The site on the sulfur reduction protein DsrE from Oscillospiraceae poses a mixed chemical problem. One part is a helix in which small alanines sit among serine, glutamate and glutamine. Beside it, a loop bearing proline, glycine and phenylalanine runs into a strand. A binder has to cover the nonpolar surface while finding partners for the polar groups it takes away from water.

Target sequence: MKVLYHVDQVEAWQLAAGNALNMEEYCRREEVPCQMEIVANGPAVKGLVEPAAPYLSALAELAQGGTVVAACQNALRANQIDPQRLPGFVRVVPAGVVEIAQRQEEGFSYIKP

Starting nanobody: QVQLQESGGGLVQPGGSLRLSCTASESLLRIFLMGWYRQISGKERELVARILTVDGRADYSDSVKGRFTITRDNTKNTVYLQMNSLKRGDTAVYYCNAQRYYRGERENIWGQGTQVTVSS

Predicted complex (target, then binder):
Amino acid sequence: MKVLYHVDQVEAWQLAAGNALNMEEYCRREEVPCQMEIVANGPAVKGLVEPAAPYLSALAELAQGGTVVAACQNALRANQIDPQRLPGFVRVVPAGVVEIAQRQEEGFSYIKP
Amino acid sequence: QVQLQESGGGLVQPGGSLRLSCTASESLLRIFLMGWYRQISGKERELVARILTVDGRADYSDSVKGRFTITRDNTKNTVYLQMNSLKRGDTAVYYCNAQRYYRGERENIWGQGTQVTVSS
Repeated sequence: MKVLYHVDQVEAWQLAAGNALNMEEYCRREEVPCQMEIVANGPAVKGLVEPAAPYLSALAELAQGGTVVAACQNALRANQIDPQRLPGFVRVVPAGVVEIAQRQEEGFSYIKP
Repeated sequence: QVQLQESGGGLVQPGGSLRLSCTASESLLRIFLMGWYRQISGKERELVARILTVDGRADYSDSVKGRFTITRDNTKNTVYLQMNSLKRGDTAVYYCNAQRYYRGERENIWGQGTQVTVSS
């Protein structure tokens, strides 16, 4: 099971995190391999530097389980976010759209919550 | 680069307690996982306990569950491992570990290790 979640709005983070947790649980219960990535671009990167955001604990749990949480460097720059403000589980990638395309070339299913 | 300073090891009798400390040179907010691994002589390094720095949720190996407790203090950039009801089989070198992404790469950062010896 290879799944890519694309988050481009701050409002979608709660649903994206919940969907990813549900997928992780399905894969664990059914004993199928699970490979997930969440890619944030556009305004969504602002949601990764919201210290009280309720979905951050879910994202950290997902990252502990091997899910990649990626933030687009171009989006961070456009939103004036220093990458050092990101939680330690966030991987900075050069361009979010390139990351999304590459994962789909590797067989990841695309989900936009 | 993050540095880890460990303390609290030593010699203890079976049934005794020890508390290990690990202080990071950077904010725990920039690290997402911290924890303890141990290496029993002649064996591979194994997970003991780890903690998510964002909310304090912890995960334990089966061999220490109910006896060891991991906690963190984000204001001191420190993680603690309280080890109770120690057994001779807990004798090992204990390594603090921290994990984060830095410049797009997953980093695994290790302390130098501290000896815990359980012996009568």

All structures and binding effects described here come from computation, and none has been measured at the bench. Residues are numbered sequentially along each chain, without an antibody numbering scheme.

At the start, the nanobody's CDR2 faces the helix from target S57 to Q64, CDR3 follows target G88 to R91, and CDR1 spans the two and reaches target Q84. Each design is made from, and compared with, the current lead, initially this nanobody.

## Design 1: Y101->W

Y101->W in CDR3 comes out behind in the prediction. The tyrosine lies against target F89, V90 and R91, and its backbone hydrogen-bonds to that of target G88. The variant cannot be placed reliably, so how the larger ring would sit is unknown. The starting nanobody remains the lead.

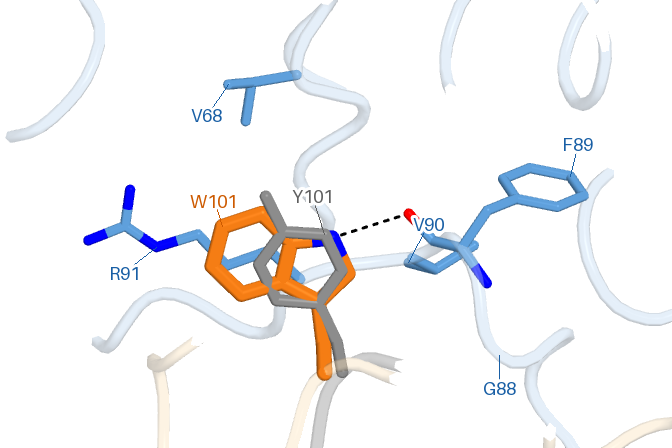
Y101->W beside target V68 and G88 to R91, with the old side chain gray, the new one orange and target residues blue. Throughout, dashed lines are the polar contacts of just the one model drawn; the discussion ignores those that don't recur across predictions.

## Design 2: R30->T

R30->T in CDR1 is a predicted loss. Arginine rests on target Q84 and hydrogen-bonds to it. Threonine may be too short to do the same, though there is no dependable model of the complex to confirm that.

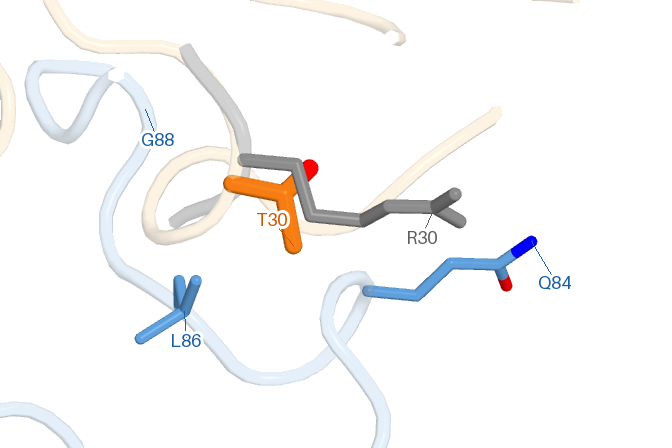
R30->T with target Q84, L86 and G88.

## Design 3: R57->K

With R57->K in CDR2, computed binding goes up. Lysine keeps the salt bridge to target E61 and also packs against that residue, which may account for the gain. Binder D55 now sits close to target E61 as well, an uncomfortable pairing of negative charges. This design becomes the current lead.

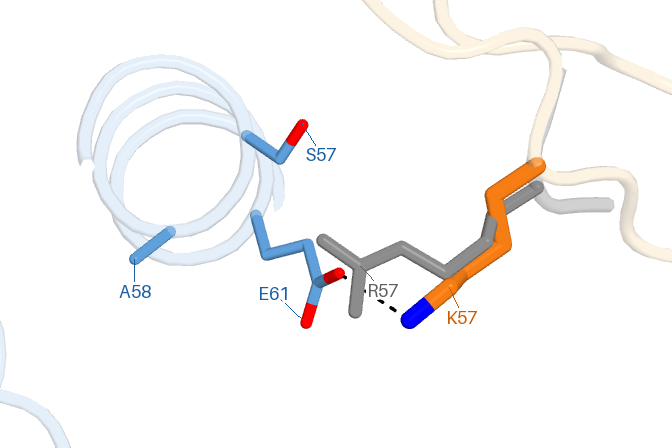
R57->K with target S57, A58 and E61.

## Design 4: L29->F/K57->W

L29->F/K57->W is strongly disfavored by the calculation. In the current lead, L29 of CDR1 makes a main-chain hydrogen bond with target G88, and K57 pairs with target E61. Tryptophan cannot form that salt bridge, but the variant's placement is uncertain and either bulky ring could be responsible.

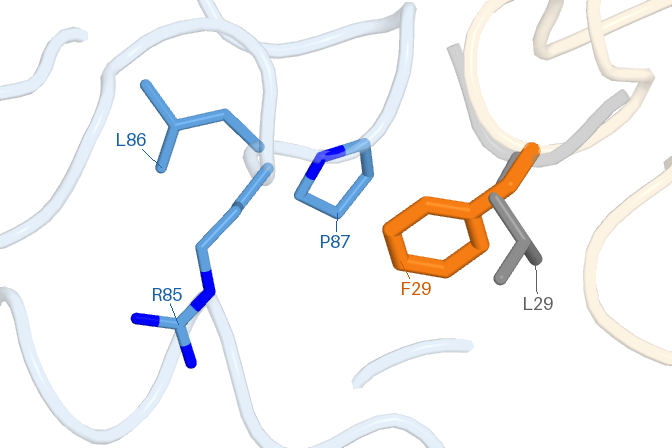
L29->F with target R85, L86 and P87.

## Design 5: Y101->V/G104->D

Computed binding goes down with Y101->V/G104->D, both in CDR3. Valine keeps the backbone bond to target G88 and still touches target F89, V90 and R91. D104 leans on target R91 but loses the hydrogen bond that glycine's backbone made to it, while binder R106 gains one to the backbone of target A63. The cost could lie in the lost bond or in valine's smaller surface.

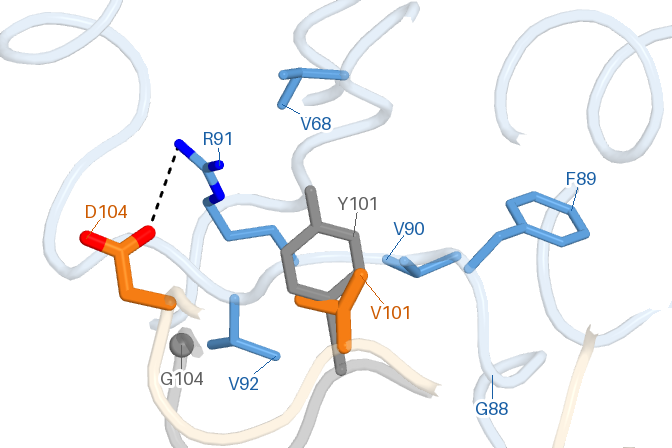
Y101->V/G104->D with target V68 and G88 to V92.

## Design 6: L33->F/Y101->R

L33->F/Y101->R gives a large predicted loss. L33 of CDR1 sits against target Q64, where a ring might crowd it, and arginine puts a charge where Y101 covers a partly nonpolar patch that includes target R91. No convincing binding mode emerges, so crowding and repulsion both remain conjecture.

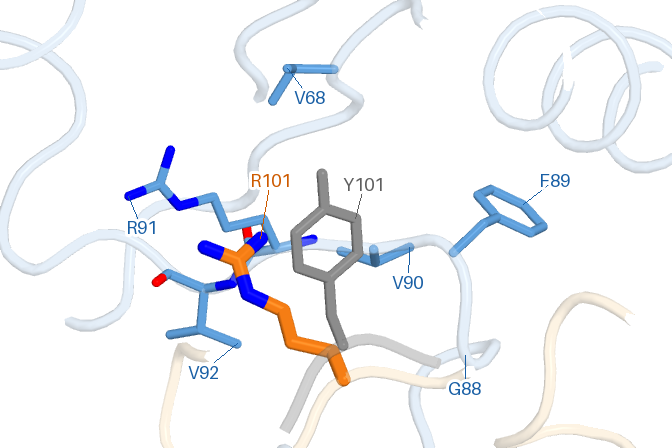
Y101->R laid onto the earlier design's pose, with target V68 and G88 to V92.

## Design 7: D55->T/K57->R

D55->T/K57->R in CDR2 is favored by the calculation. Aspartate hydrogen-bonds to target S57 but holds its charge near target E61. Neutral threonine gives up that bond, packs on both residues and hydrogen-bonds to the glutamate. The restored arginine keeps the salt bridge and adds a hydrogen bond to target Q64.

Relief of repulsion is a plausible explanation, especially as this design differs from the start only by D55->T. It becomes the current lead, carrying T55 and R57 forward.

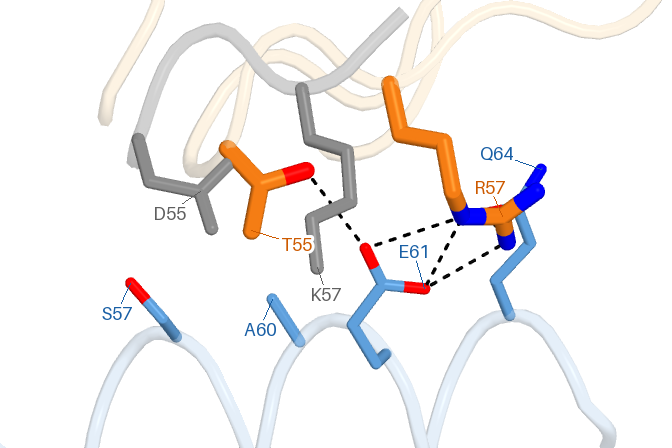
D55->T/K57->R with target S57, A60, E61 and Q64.

## Design 8: L29->I/F32->Q

The CDR1 pair L29->I/F32->Q falls far behind in the prediction. L29 now only grazes target P87 and G88, whereas F32 bridges the target's helix at A63 and Q64 and its loop at G88 and F89. Losing the ring is the likelier cause, although the replacements come together and the variant has no trustworthy pose.

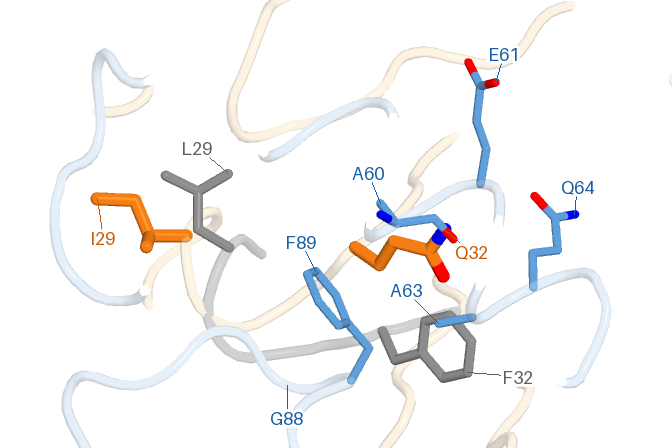
L29->I/F32->Q with target A60, E61, A63, Q64, G88 and F89.

## Design 9: F32->L

F32->L alone sends computed binding sharply down. Without the ring between the target's helix and loop, the nanobody no longer settles into a clear position. Leucine is also hydrophobic, so the site seems to need phenylalanine's size or flat shape as well.

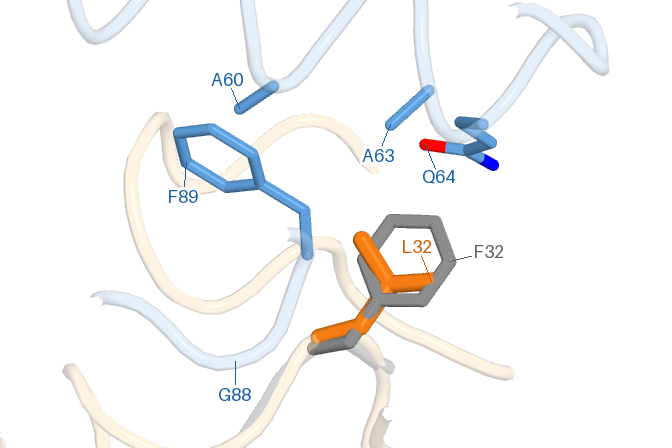
F32->L with target A60, A63, Q64, G88 and F89.

## Design 10: R30->Y/G104->D

R30->Y/G104->D comes out about level in the prediction. Arginine's packing and hydrogen bond at target Q84 give way to tyrosine lying on target R85. D104 loses the backbone bond to target R91 and only brushes that residue and target V92, but binder R103 gains a main-chain bond with the latter. These exchanges may cancel, and the current lead stays.

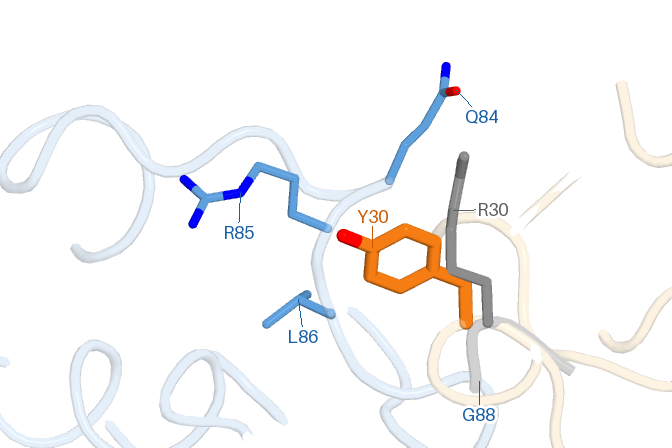
R30->Y with target Q84, R85, L86 and G88.

## Design 11: F32->V/Y101->Q

The calculation heavily disfavors F32->V/Y101->Q. Both aromatic rings that contact target F89 are removed, and no reliable complex is found. The result fits the sensitivity of binder position 32, but says little about glutamine at 101 by itself.

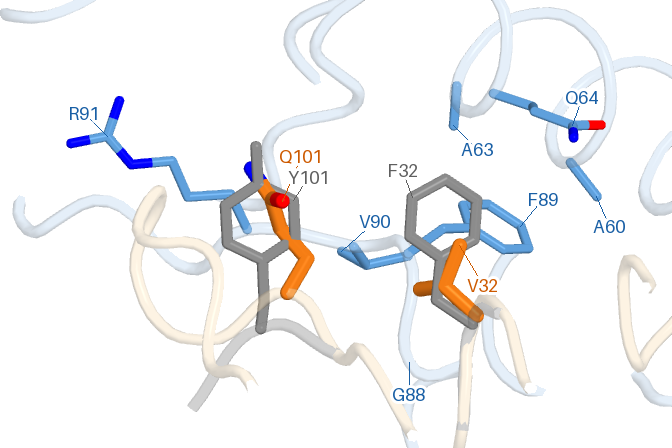
F32->V/Y101->Q laid onto the earlier design's pose, with target A60, A63, Q64 and G88 to R91.

## Design 12: R50->T

R50->T in CDR2 lowers computed binding. Arginine and threonine alike make only glancing contact with target Q64, so the contacts do not explain the loss.

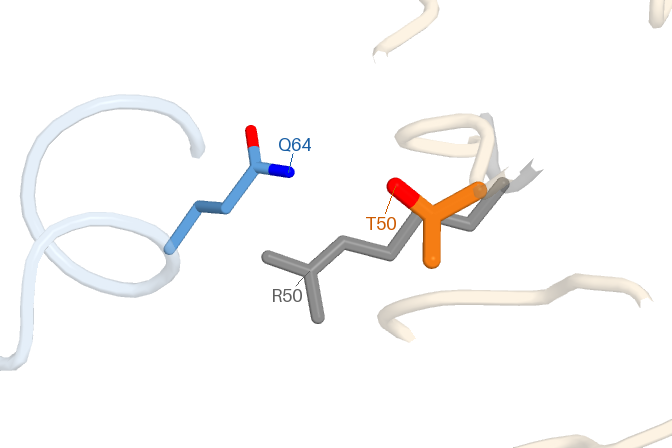
R50->T with target Q64.

## Design 13: I31->V/Y101->N

A large predicted loss follows I31->V/Y101->N. I31 of CDR1 hardly reaches target G88, while Y101 lies across target F89 to R91. Small, polar asparagine would probably cover that surface poorly, but the pose is unresolved and valine may share the blame.

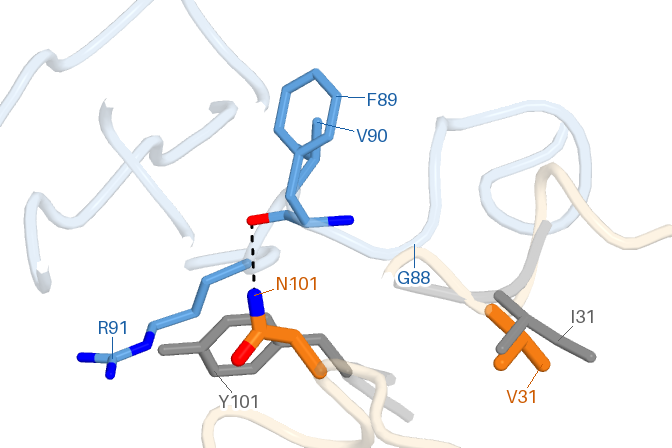
I31->V/Y101->N with target G88, F89, V90 and R91.

## Design 14: R30->S/R50->H

R30->S/R50->H comes out far behind in the prediction. Serine loses arginine's hold on target Q84 and merely skims target L86 and G88. Histidine stays at the fringe of target Q64, like the arginine before it. The visible damage is at binder position 30, but both positions have suffered from single replacements, so both may contribute.

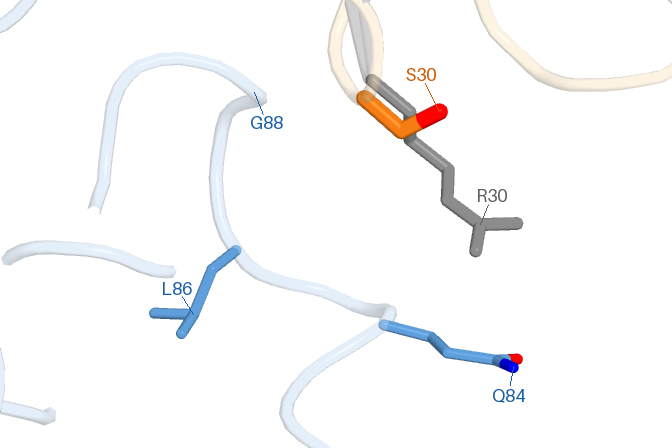
R30->S with target Q84, L86 and G88.

## Design 15: L29->S/T55->N

With L29->S/T55->N, computed binding drops steeply. L29 has only marginal contact with target P87 and G88, while T55 fits against target S57 and E61 and hydrogen-bonds to the latter. Asparagine may not reproduce that fit despite being neutral, although an uncertain pose and paired replacements leave the cause open.

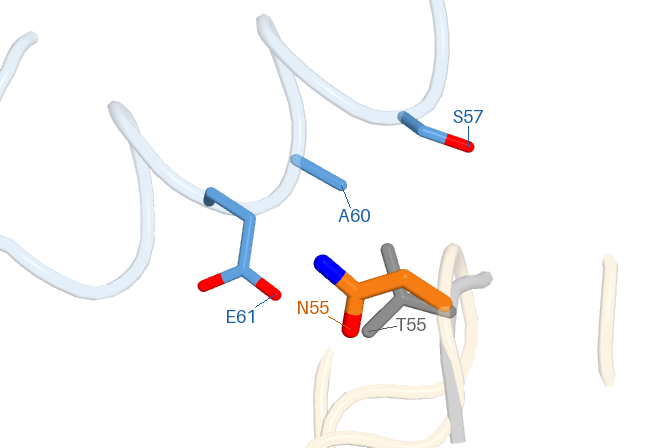
T55->N laid onto the earlier design's pose, with target S57, A60 and E61.

## Design 16: I31->E/L33->P

I31->E/L33->P is a severe predicted loss. These CDR1 residues flank binder F32, with I31 just reaching target G88 and L33 resting on target Q64. A new charge on one side and proline's restricted backbone on the other could distort the loop, though the variant yields no firm structure of the complex to check.

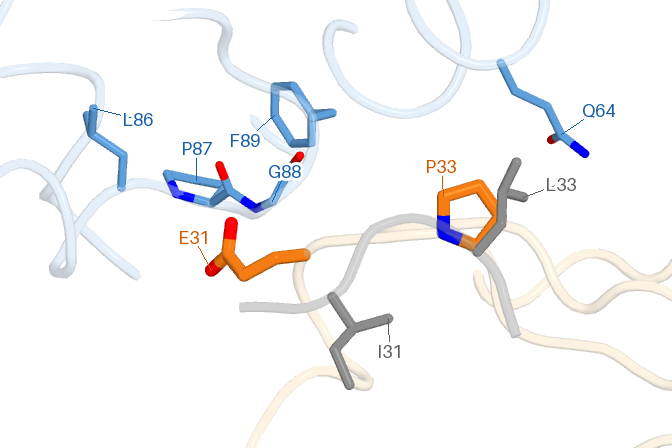
I31->E/L33->P laid onto the earlier design's pose, with target Q64 and L86 to F89.

## Design 17: L29->S/Y101->W

L29->S/Y101->W comes out ahead in the prediction. Where leucine only grazes the target's loop, S29 forms a main-chain hydrogen bond with target G88. W101 keeps tyrosine's backbone bond to target G88 and its packing on target F89 to R91, and adds a hydrogen bond to the backbone of target F89.

Tryptophan loses on its own in design 1, and serine is part of the loss in design 15, so their value probably depends on the surrounding sequence. Neither can take the credit alone, and both pass into the new lead.

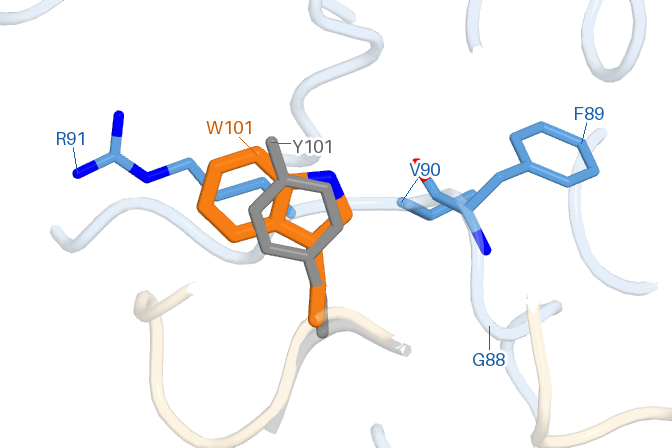
Y101->W with target G88, F89, V90 and R91.

## Design 18: T55->D

T55->D is strongly disfavored by the calculation. Threonine packs against target S57 in the current lead, and the aspartate variant cannot be positioned with confidence. Renewed repulsion from target E61 would agree with design 7, though it does not explain why earlier leads keep a defined pose with D55. Threonine stays.

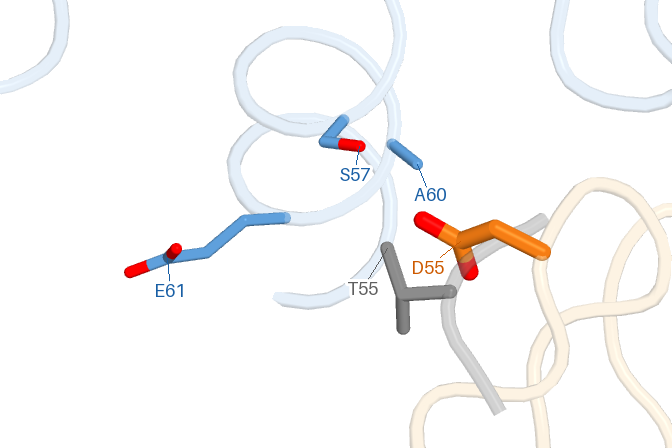
T55->D with target S57, A60 and E61.

## What the predictions favor

The best design overall is design 17, which carries L29->S/D55->T/Y101->W relative to the start. Its predicted binding is far better than the starting nanobody's, and its interface is modelled with moderate confidence.

Final sequence: QVQLQESGGGLVQPGGSLRLSCTASESLSRIFLMGWYRQISGKERELVARILTVTGRADYSDSVKGRFTITRDNTKNTVYLQMNSLKRGDTAVYYCNAQRWYRGERENIWGQGTQVTVSS

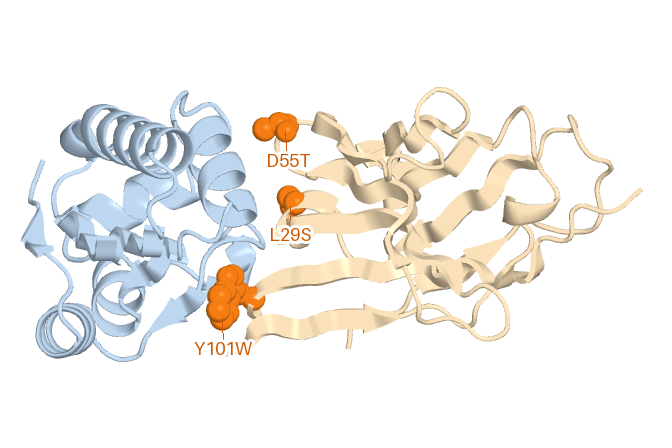
The whole final complex, with the target pale blue, the binder pale orange and side chains that differ from the start as orange spheres.

The predictions favor an aromatic core around target G88 and F89. Binder position 32 does best with phenylalanine spanning helix and loop. Position 101 prefers a large ring along target F89 to R91, either tyrosine or, in the company of S29 and T55, tryptophan. Backbone hydrogen bonds from binder positions 29 and 101 to target G88 accompany this packing.

Facing target E61, the calculation prefers a positive side chain, arginine or lysine, at binder position 57 and a small, neutral threonine at 55. Position 30 appears to need reach toward target Q84 or R85, which arginine supplies and tyrosine may too. Binder R50 is worth keeping, although its contacts do not show why.

The predictions argue against smaller nonaromatic residues at binder position 32, a negative charge at 55 and short side chains at 30. With less certainty, because these replacements come only in pairs, they also argue against losing the ring at 101 or disturbing I31 and L33.